# Design review: a minibinder for thymidine kinase

Target, thymidine kinase: MGNGLYYYYGSMSSGKSTSLLQTAFNYKEKGYEVLIYTSALDDRYGVGKVTSRIGIDADAIIIPKDNITVLNDAKISMISNQIKAIFVDECQFLSAEQVDILGSIVDEYDISVFCYGIRTDFESNLFSGSKRLFEISDKIEELRNICQCGKKAIMNARLVDSTEQVLIGGNDVYQSMCRKCYRNYLNKKA

Starting binder: GEEERKALFARIEAYRDELREQVAKLIAKVRADPSLSPEEKRAKIRAYEFVLKLIEIILDAFAKGKLSLAETIEYYENVKEHFEYLLKAQ

Predicted complex (target, then binder):
Amino acid sequence: MGNGLYYYYGSMSSGKSTSLLQTAFNYKEKGYEVLIYTSALDDRYGVGKVTSRIGIDADAIIIPKDNITVLNDAKISMISNQIKAIFVDECQFLSAEQVDILGSIVDEYDISVFCYGIRTDFESNLFSGSKRLFEISDKIEELRNICQCGKKAIMNARLVDSTEQVLIGGNDVYQSMCRKCYRNYLNKKA
Amino acid sequence: GEEERKALFARIEAYRDELREQVAKLIAKVRADPSLSPEEKRAKIRAYEFVLKLIEIILDAFAKGKLSLAETIEYYENVKEHFEYLLKAQ
Repeated sequence: MGNGLYYYYGSMSSGKSTSLLQTAFNYKEKGYEVLIYTSALDDRYGVGKVTSRIGIDADAIIIPKDNITVLNDAKISMISNQIKAIFVDECQFLSAEQVDILGSIVDEYDISVFCYGIRTDFESNLFSGSKRLFEISDKIEELRNICQCGKKAIMNARLVDSTEQVLIGGNDVYQSMCRKCYRNYLNKKA
Repeated sequence: GEEERKALFARIEAYRDELREQVAKLIAKVRADPSLSPEEKRAKIRAYEFVLKLIEIILDAFAKGKLSLAETIEYYENVKEHFEYLLKAQ
């Protein structure tokens, strides 16, 4: 796989974080270092974790909403020539400017950047990061998930009565569905 | 020239020394704070450690001639801004 900007999208519970962690560990097994990020919708800072359902985890640097300083500091880490890849979880929350910075890092340092996230919100509209990644990524790959009806899941239904634009939650708040089940669910809630 | 490079290095080195002291105090405060969950403590401590690592990288690269004066100033100012964000978040 050549160096580039890569976008992996899927519905909730499609194994995005597991795929991220597997690829990151493959780099580490070959003696390379990596940077792992997770994007946030608020001003919080810190180092959290990317976790999978199978119990694998890794540290992740939090990218605050619309913040470019944290991403520009990745260029400082590149100086050591030890970093070979960057991974970004929750990439749907990135701004277009943040995605463009990731693309410039690929170009300037000849490394791979792997972005993982969902594509649409609970109202079936693209997130900003997803839109920009569709526009400029070198490779775009769908991570498949299965609806309860057996069809391909492509939507994320919100299971709680909230109209907030963004509500953070897992399987207790969201469920992956095919488009038909998603429409039926919304009609029953109405 | 050479004199400007020496002055910039000394300035960043002084900041790094000050940052080490501030980070140590911040980490001790975070560890002692009963209102923070283990996950919150870990997130804050590792963020402080990361900023300190970045300033060390800048100093090493500048000393080795890998960075121009302009690049070094840009990266130094970014790290300062990053640390200021971390202070506001506490």

All structures and binding outcomes here are computed predictions, not laboratory measurements.

## p.Ala47Pro/p.Tyr75Leu

The predictions suggest that p.Ala47Pro/p.Tyr75Leu leaves affinity lower than the starting design's. Originally, binder Ala47 in helix 2 rests against target Gly46, and Tyr75 in helix 3 covers target Ile76 and Ile79. The variant has no reliable docking arrangement. Proline may distort the helix and leucine offers less surface than a ring, but either could be responsible. Both edits are dropped.

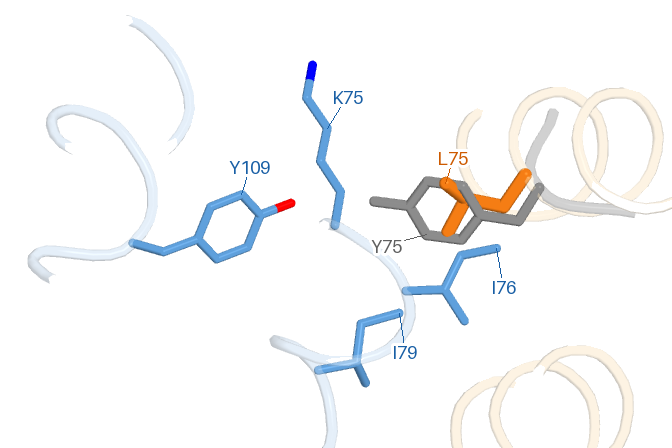
The p.Tyr75Leu edit near target Lys75, Ile76 and Ile79, with the old side chain gray, the new one orange and target residues blue. Here and below, any dashes link polar atoms that lie close in one sampled model; the discussion ignores those that don't recur across predictions.

## p.Tyr85Trp

Predicted binding with p.Tyr85Trp roughly holds. In binder helix 3, Tyr85 lies against target Tyr45, whereas tryptophan meets target Pro64 instead. The larger ring appears to trade one loop contact for another without net benefit, so the starting design stays.

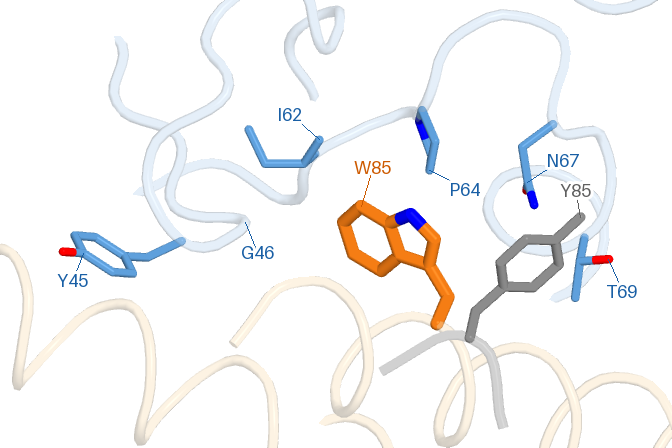
The p.Tyr85Trp edit near target Tyr45, Pro64 and Asn67.

## p.Ile57His/p.Ala89Trp

When p.Ile57His/p.Ala89Trp is applied, contact with the target is expected to weaken. Binder Ile57 in helix 2 nestles against target Ile76 and Ile79, while Ala89 at the end of helix 3 just grazes target Tyr45. The variant cannot be placed with confidence. Polar histidine may suit the isoleucine patch poorly, or tryptophan may crowd its surroundings. Neither is kept.

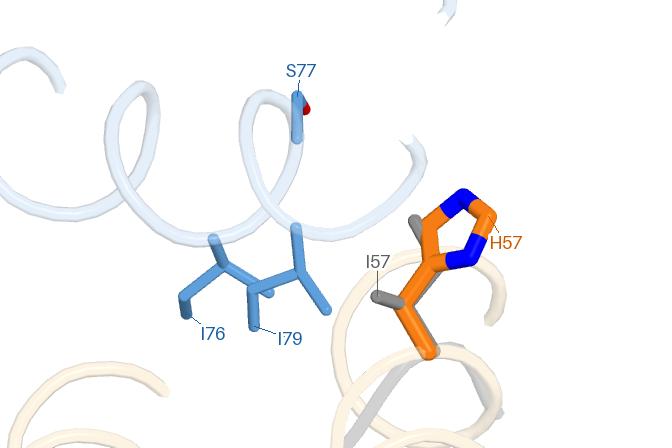
The p.Ile57His edit near target Ile76, Ser77 and Ile79.

## p.Leu67Ile

The p.Leu67Ile mutant is predicted to bind about as avidly as the starting design. Leu67, in the binder loop between helices 2 and 3, leans on target Ile79; isoleucine only brushes it. Meanwhile, binder Ala47 picks up target Val47. These small changes may offset each other, and leucine stays.

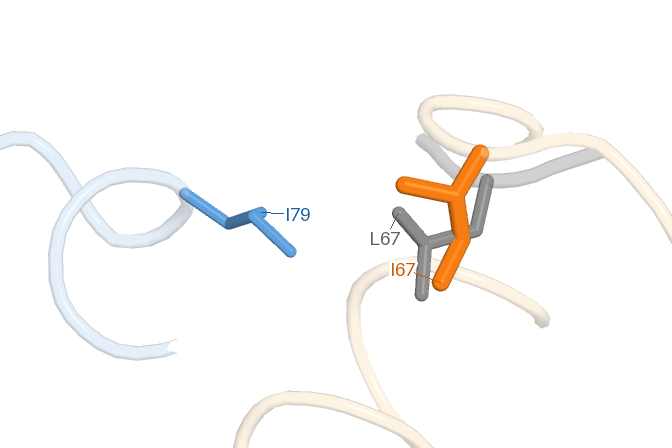
The p.Leu67Ile edit beside target Ile79.

## p.Phe50Trp/p.Leu86Lys

The p.Phe50Trp/p.Leu86Lys variant's modelled binding underperforms the starting design's. Binder Phe50 in helix 2 sits on Ile61 in a target strand, and Leu86 in helix 3 touches target Tyr45. No dependable complex emerges after the edits. Tryptophan could be too bulky here, and lysine puts charge into a hydrophobic contact. The pair is set aside.

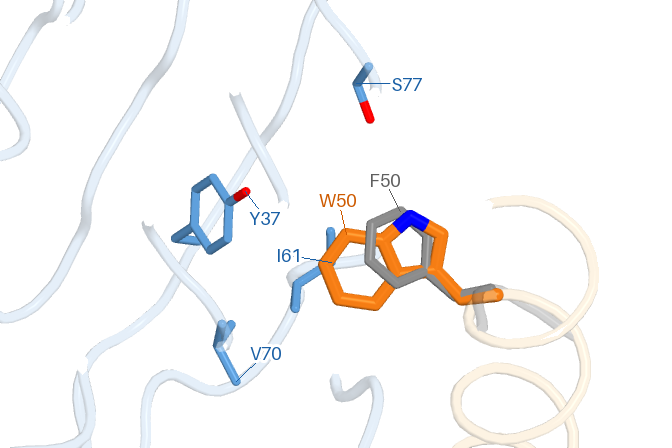
The p.Phe50Trp edit, laid onto the earlier design's pose, near target Tyr37, Ile61 and Ser77.

## p.Leu54Tyr/p.Tyr75Lys

Swapped into the starting design, p.Leu54Tyr/p.Tyr75Lys impairs predicted binding. Binder Leu54 in helix 2 fits against target Asp73 and Ile76, and binder Tyr75 shares Ile76. The variant's position on the target is unresolved. Adding bulk on one side of this isoleucine and charge on the other plausibly spoils the packing. Both edits are discarded.

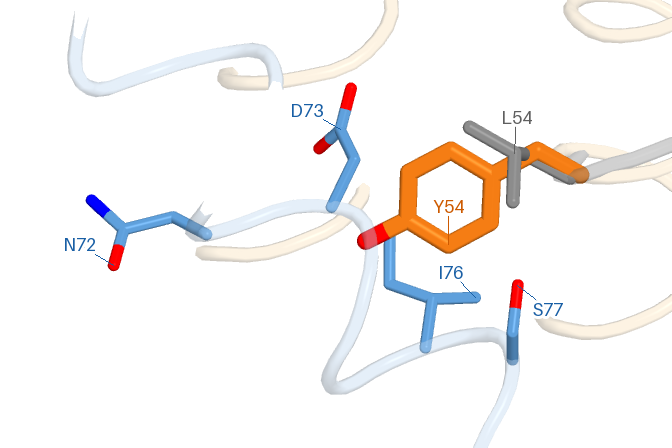
The p.Leu54Tyr edit, laid onto the earlier design's pose, near target Asp73, Ile76 and Ser77.

## p.Asn78Ser/p.Glu81Leu

It would seem that p.Asn78Ser/p.Glu81Leu leaves computed affinity lower. In binder helix 3, Asn78 skims target Thr69, Asn72 and Asp73, while Glu81 contacts and hydrogen-bonds to target Thr69. The new contacts are too uncertain to read. Leucine cannot make that hydrogen bond and serine shortens an already marginal reach, so either might contribute. The starting design stands.

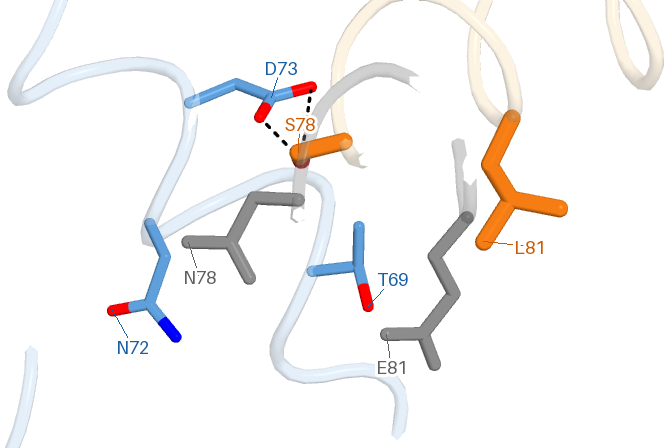
The p.Asn78Ser/p.Glu81Leu edits near target Thr69, Asn72 and Asp73.

## p.Leu67Gln/p.Tyr85Lys

Modelled binding with p.Leu67Gln/p.Tyr85Lys worsens. Binder Leu67 and Tyr85 originally meet target Ile79 and Tyr45, at opposite ends of the interface. The variant finds no convincing fit. Making both side chains polar may loosen both ends, though their effects cannot be separated. Neither edit goes forward.

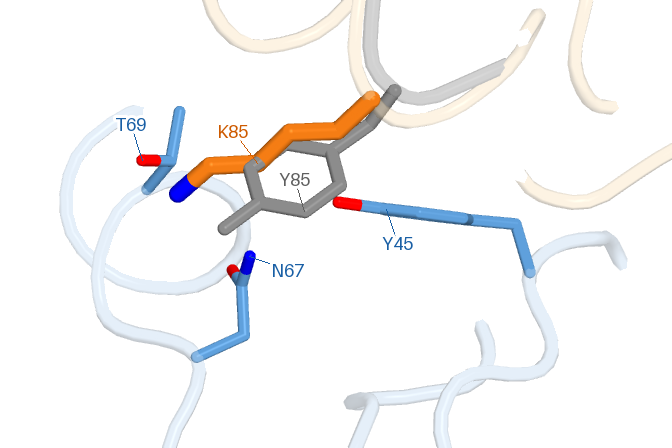
The p.Tyr85Lys edit, laid onto the earlier design's pose, near target Tyr45, Asn67 and Thr69.

## p.Ala47Asn/p.Tyr75Phe

When p.Ala47Asn/p.Tyr75Phe is applied, predicted contact with the target strengthens greatly. Where binder Ala47 merely touches target Gly46, Asn47 hydrogen-bonds to the backbone of target Ala60 and Ile62 and lies against Ile61. An amide can both donate and accept hydrogen bonds, which suits exposed backbone at a strand's edge. Binder Phe75 keeps an aromatic ring on target Ile76 and meets target Lys75 in place of Ile79.

The binder also shifts: its Ala43 reaches target Ala58, and its Tyr85 gains packing and a hydrogen bond with target Asn67. Neither edit can take sole credit, and both enter the best design so far.

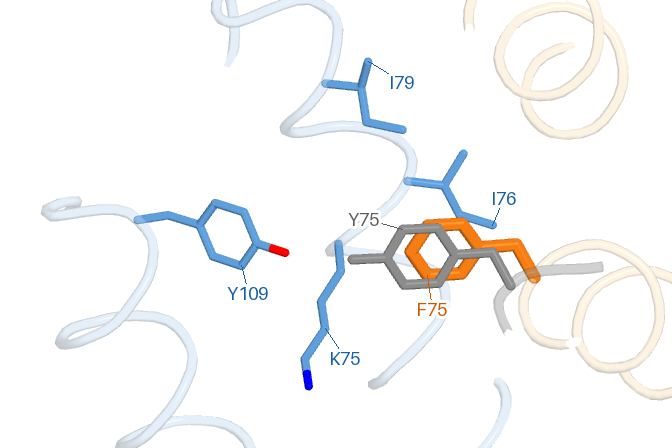
The p.Tyr75Phe edit near target Lys75, Ile76 and Ile79.

## p.Phe75Leu/p.Asn78Ala

The p.Phe75Leu/p.Asn78Ala mutant is predicted to bind far less avidly than the best design so far. Binder Phe75 covers target Lys75 and Ile76, and Asn78 now rests on target Thr69. With both shortened, docking becomes uncertain. Helix 3 may lose too much contact surface. This is another setback involving leucine at binder position 75, though again with a partner edit. The pair is dropped.

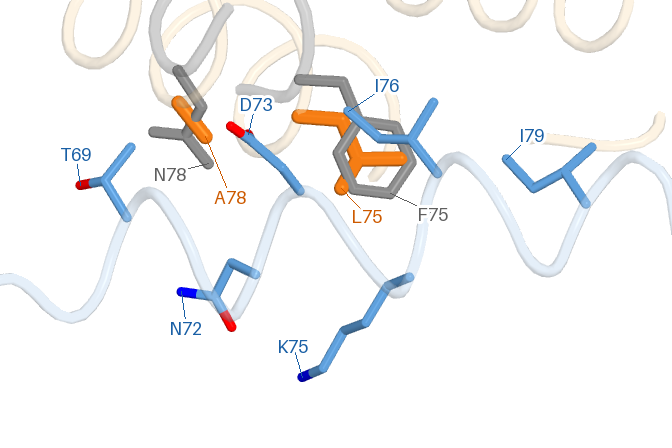
The p.Phe75Leu/p.Asn78Ala edits near target Thr69, Lys75 and Ile76.

## p.Arg46Glu/p.Ala61Lys

In prediction, the p.Arg46Glu/p.Ala61Lys variant's binding falls far below that of the best design so far. In binder helix 2, Arg46 lies along target Asp59 and forms a salt bridge with it, while Ala61 touches target Ile79. No trustworthy arrangement results. Glutamate would likely repel the aspartate, and lysine brings length and charge to a small hydrophobic contact. Neither is retained.

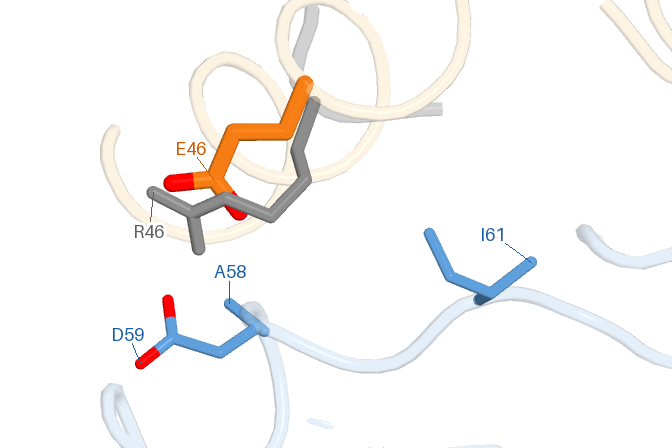
The p.Arg46Glu edit, laid onto the earlier design's pose, near target Ala58, Asp59 and Ile61.

## p.Asn47Trp/p.Asn78Tyr

Swapped into the best design so far, p.Asn47Trp/p.Asn78Tyr severely impairs modelled binding. Binder Asn47 bonds to the backbone of target Ala60 and Ile62, and Asn78 contacts target Thr69. The variant has no well-defined placement. Tryptophan cannot reproduce the amide's bonding pattern, and either rigid ring may crowd the interface. Both asparagines stay.

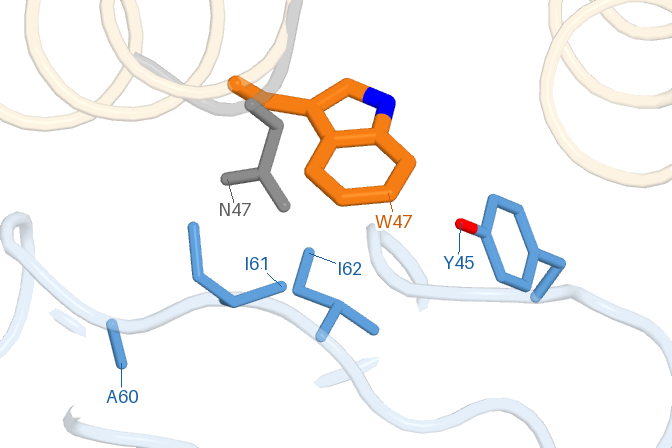
The p.Asn47Trp edit, laid onto the earlier design's pose, near target Ala60, Ile61 and Ile62.

## p.Glu81Tyr/p.His82Gln

It would seem that p.Glu81Tyr/p.His82Gln leaves predicted affinity much lower. In binder helix 3, Glu81 hydrogen-bonds to target Thr69, while His82 touches target Val70 and hydrogen-bonds to Asp73. The resulting complex is too doubtful to interpret. Both replacements can form hydrogen bonds, but perhaps not with the geometry this target helix needs. They are not carried forward.

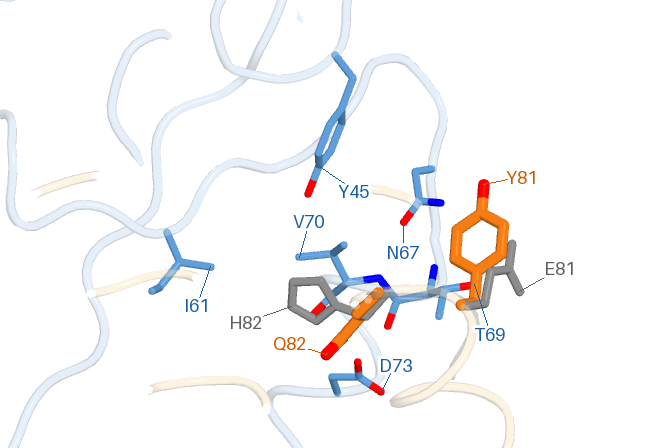
The p.Glu81Tyr/p.His82Gln edits, laid onto the earlier design's pose, near target Thr69, Val70 and Asp73.

## p.Val79Pro

Computed binding with p.Val79Pro worsens sharply. Binder Val79 has only glancing contact with target Asp73 and Ile76, yet the proline variant yields no credible docking. Lost contact alone explains little. More likely, proline, which lacks a backbone amide hydrogen, disrupts helix 3 and displaces the neighboring interface residues. Valine is kept.

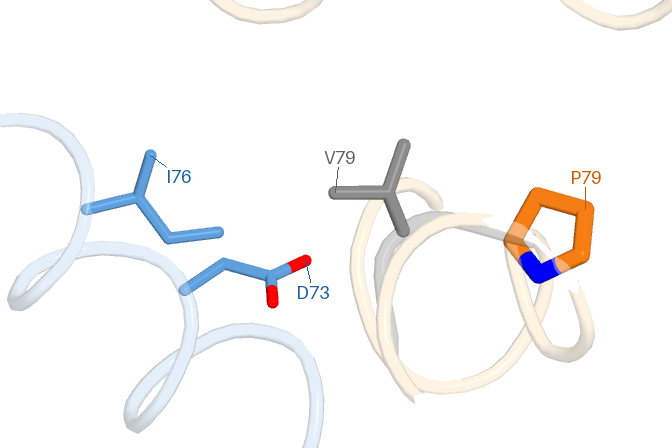
The p.Val79Pro edit near target Asp73 and Ile76.

## p.Phe50Tyr/p.Tyr85Leu

When p.Phe50Tyr/p.Tyr85Leu is applied, contact with the target is expected to strengthen. Binder Tyr50 preserves phenylalanine's packing against target Leu35 and Ile61 and adds a hydrogen bond to target Ser77. Binder Leu85 keeps target Tyr45 but gives up tyrosine's contacts with Pro64 and Asn67, including the hydrogen bond. Binder Asn47 also loses its backbone bonds and its contact with target Ile61.

The new hydroxyl is a plausible benefit, but the edits are not isolated, and with so many losses the contacts do not fully explain the gain. Both edits join the best design so far.

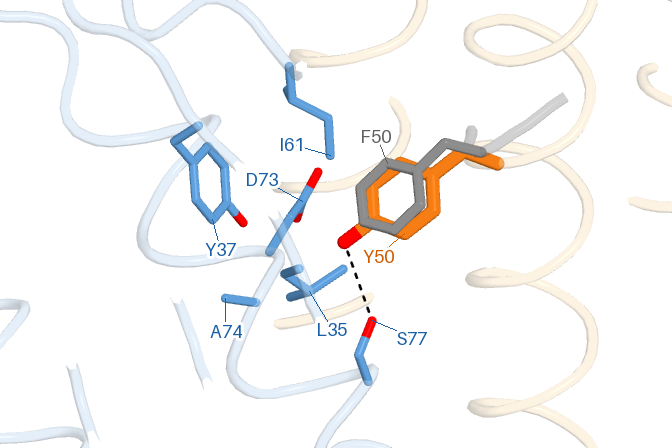
The p.Phe50Tyr edit near target Leu35, Ile61 and Ser77.

## p.Arg42Tyr/p.Glu81Phe

The p.Arg42Tyr/p.Glu81Phe mutant is predicted to bind less avidly than the best design so far. Binder Arg42 in helix 2 forms a salt bridge with target Asp59, which tyrosine hardly reaches. Binder Phe81 still lies against target Thr69 but lacks glutamate's hydrogen bond. The rings apparently cannot make up for the lost polar interactions, and both edits are dropped.

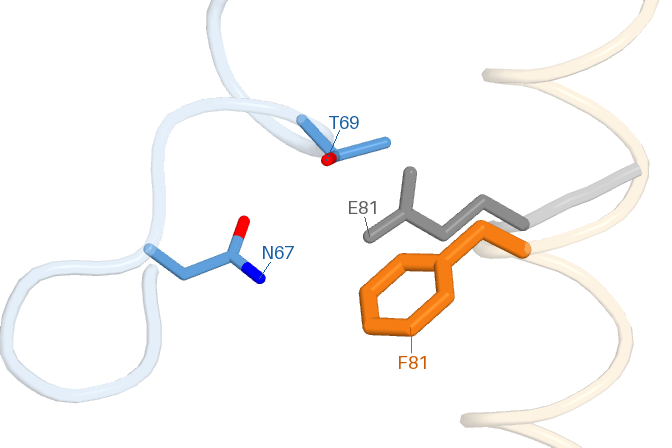
The p.Glu81Phe edit near target Asn67 and Thr69.

## p.Leu54Gln

The p.Leu54Gln variant's modelled binding underperforms the best design so far. Binder Leu54 presses against target Asp73 and Ile76. Glutamine keeps the Ile76 contact and hydrogen-bonds to target Ser77 and to both the side chain and backbone of Asp73. Binder Asn47 recovers its earlier contacts, but Tyr50 loses its bond to target Ser77.

Extra hydrogen bonds therefore do not guarantee a gain. Burying an amide may cost more than its bonds return, and glutamine may compete with binder Tyr50 for the serine. Leucine stays.

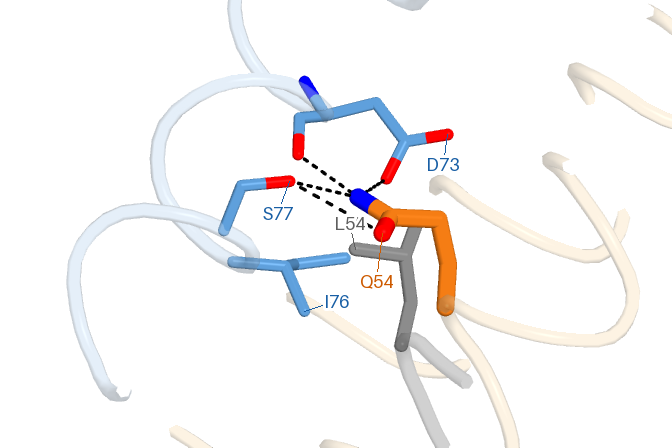
The p.Leu54Gln edit near target Asp73, Ile76 and Ser77.

## p.Asn78Met

Swapped into the best design so far, p.Asn78Met boosts predicted binding. Binder Asn78 reaches only target Thr69, whereas methionine extends across Thr69, Asn72 and Asp73. Binder Asn47 also regains its hydrogen bonds to the backbone of target Ala60 and Ile62. A long, flexible side chain may follow this helical surface better than short serine and alanine or rigid tyrosine, although those appear only alongside other edits. Methionine is carried forward.

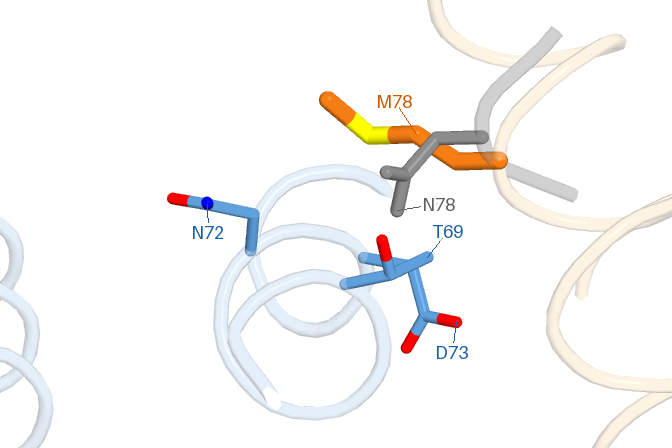
The p.Asn78Met edit near target Thr69, Asn72 and Asp73.

## The resulting design

The best design overall carries p.Ala47Asn/p.Phe50Tyr/p.Tyr75Phe/p.Asn78Met/p.Tyr85Leu. It is predicted to bind far better than the starting design, with a confidently modelled interface.

Final binder: GEEERKALFARIEAYRDELREQVAKLIAKVRADPSLSPEEKRAKIRNYEYVLKLIEIILDAFAKGKLSLAETIEFYEMVKEHFELLLKAQ

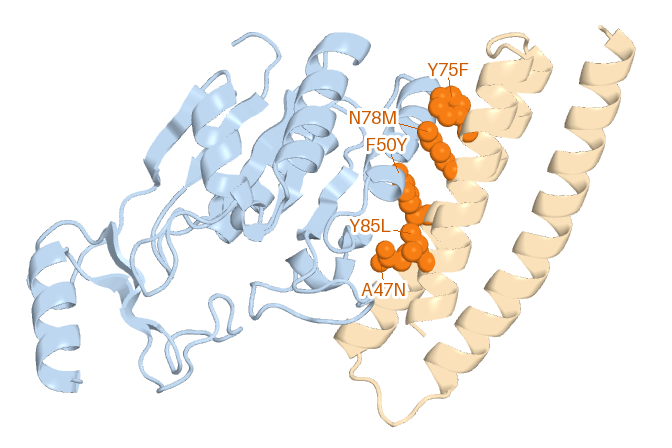
The whole final complex, with the target pale blue, the binder pale orange and side chains that differ from the start as orange spheres.

## What this target wants from a binder

The predictions favor hydrophobic cover over target Ile76 and Ile79, supplied by binder Leu54, Ile57, Ile58, Ala61, Leu67 and aromatic Phe75. Further along that target helix, they favor flexible Met78 across Thr69, Asn72 and Asp73, with binder Glu81 and His82 hydrogen-bonding to target Thr69 and Asp73, respectively.

Around the target's strands, the favored binder residues are Asn47, an amide for the backbone of Ala60 and Ile62, and Tyr50, with a ring for Leu35 and Ile61 and a hydroxyl for Ser77. Positive charge suits the rim: binder Arg42 and Arg46 meet target Asp59, and binder Lys53 pairs with target Glu33. Target Tyr45 takes nonpolar contact from binder Leu85, Leu86 and Ala89, and a ring at binder position 85 appears dispensable.

The predictions disfavor proline within the contacting helices, polar or charged replacements in the hydrophobic contacts, loss of positive charge near target Asp59, and loss of the glutamate facing target Thr69. Tryptophan at binder position 47 or 50 also looks risky. Most of these cautions come from paired edits; only the predicted penalties for glutamine at binder position 54 and proline at 79 are isolated.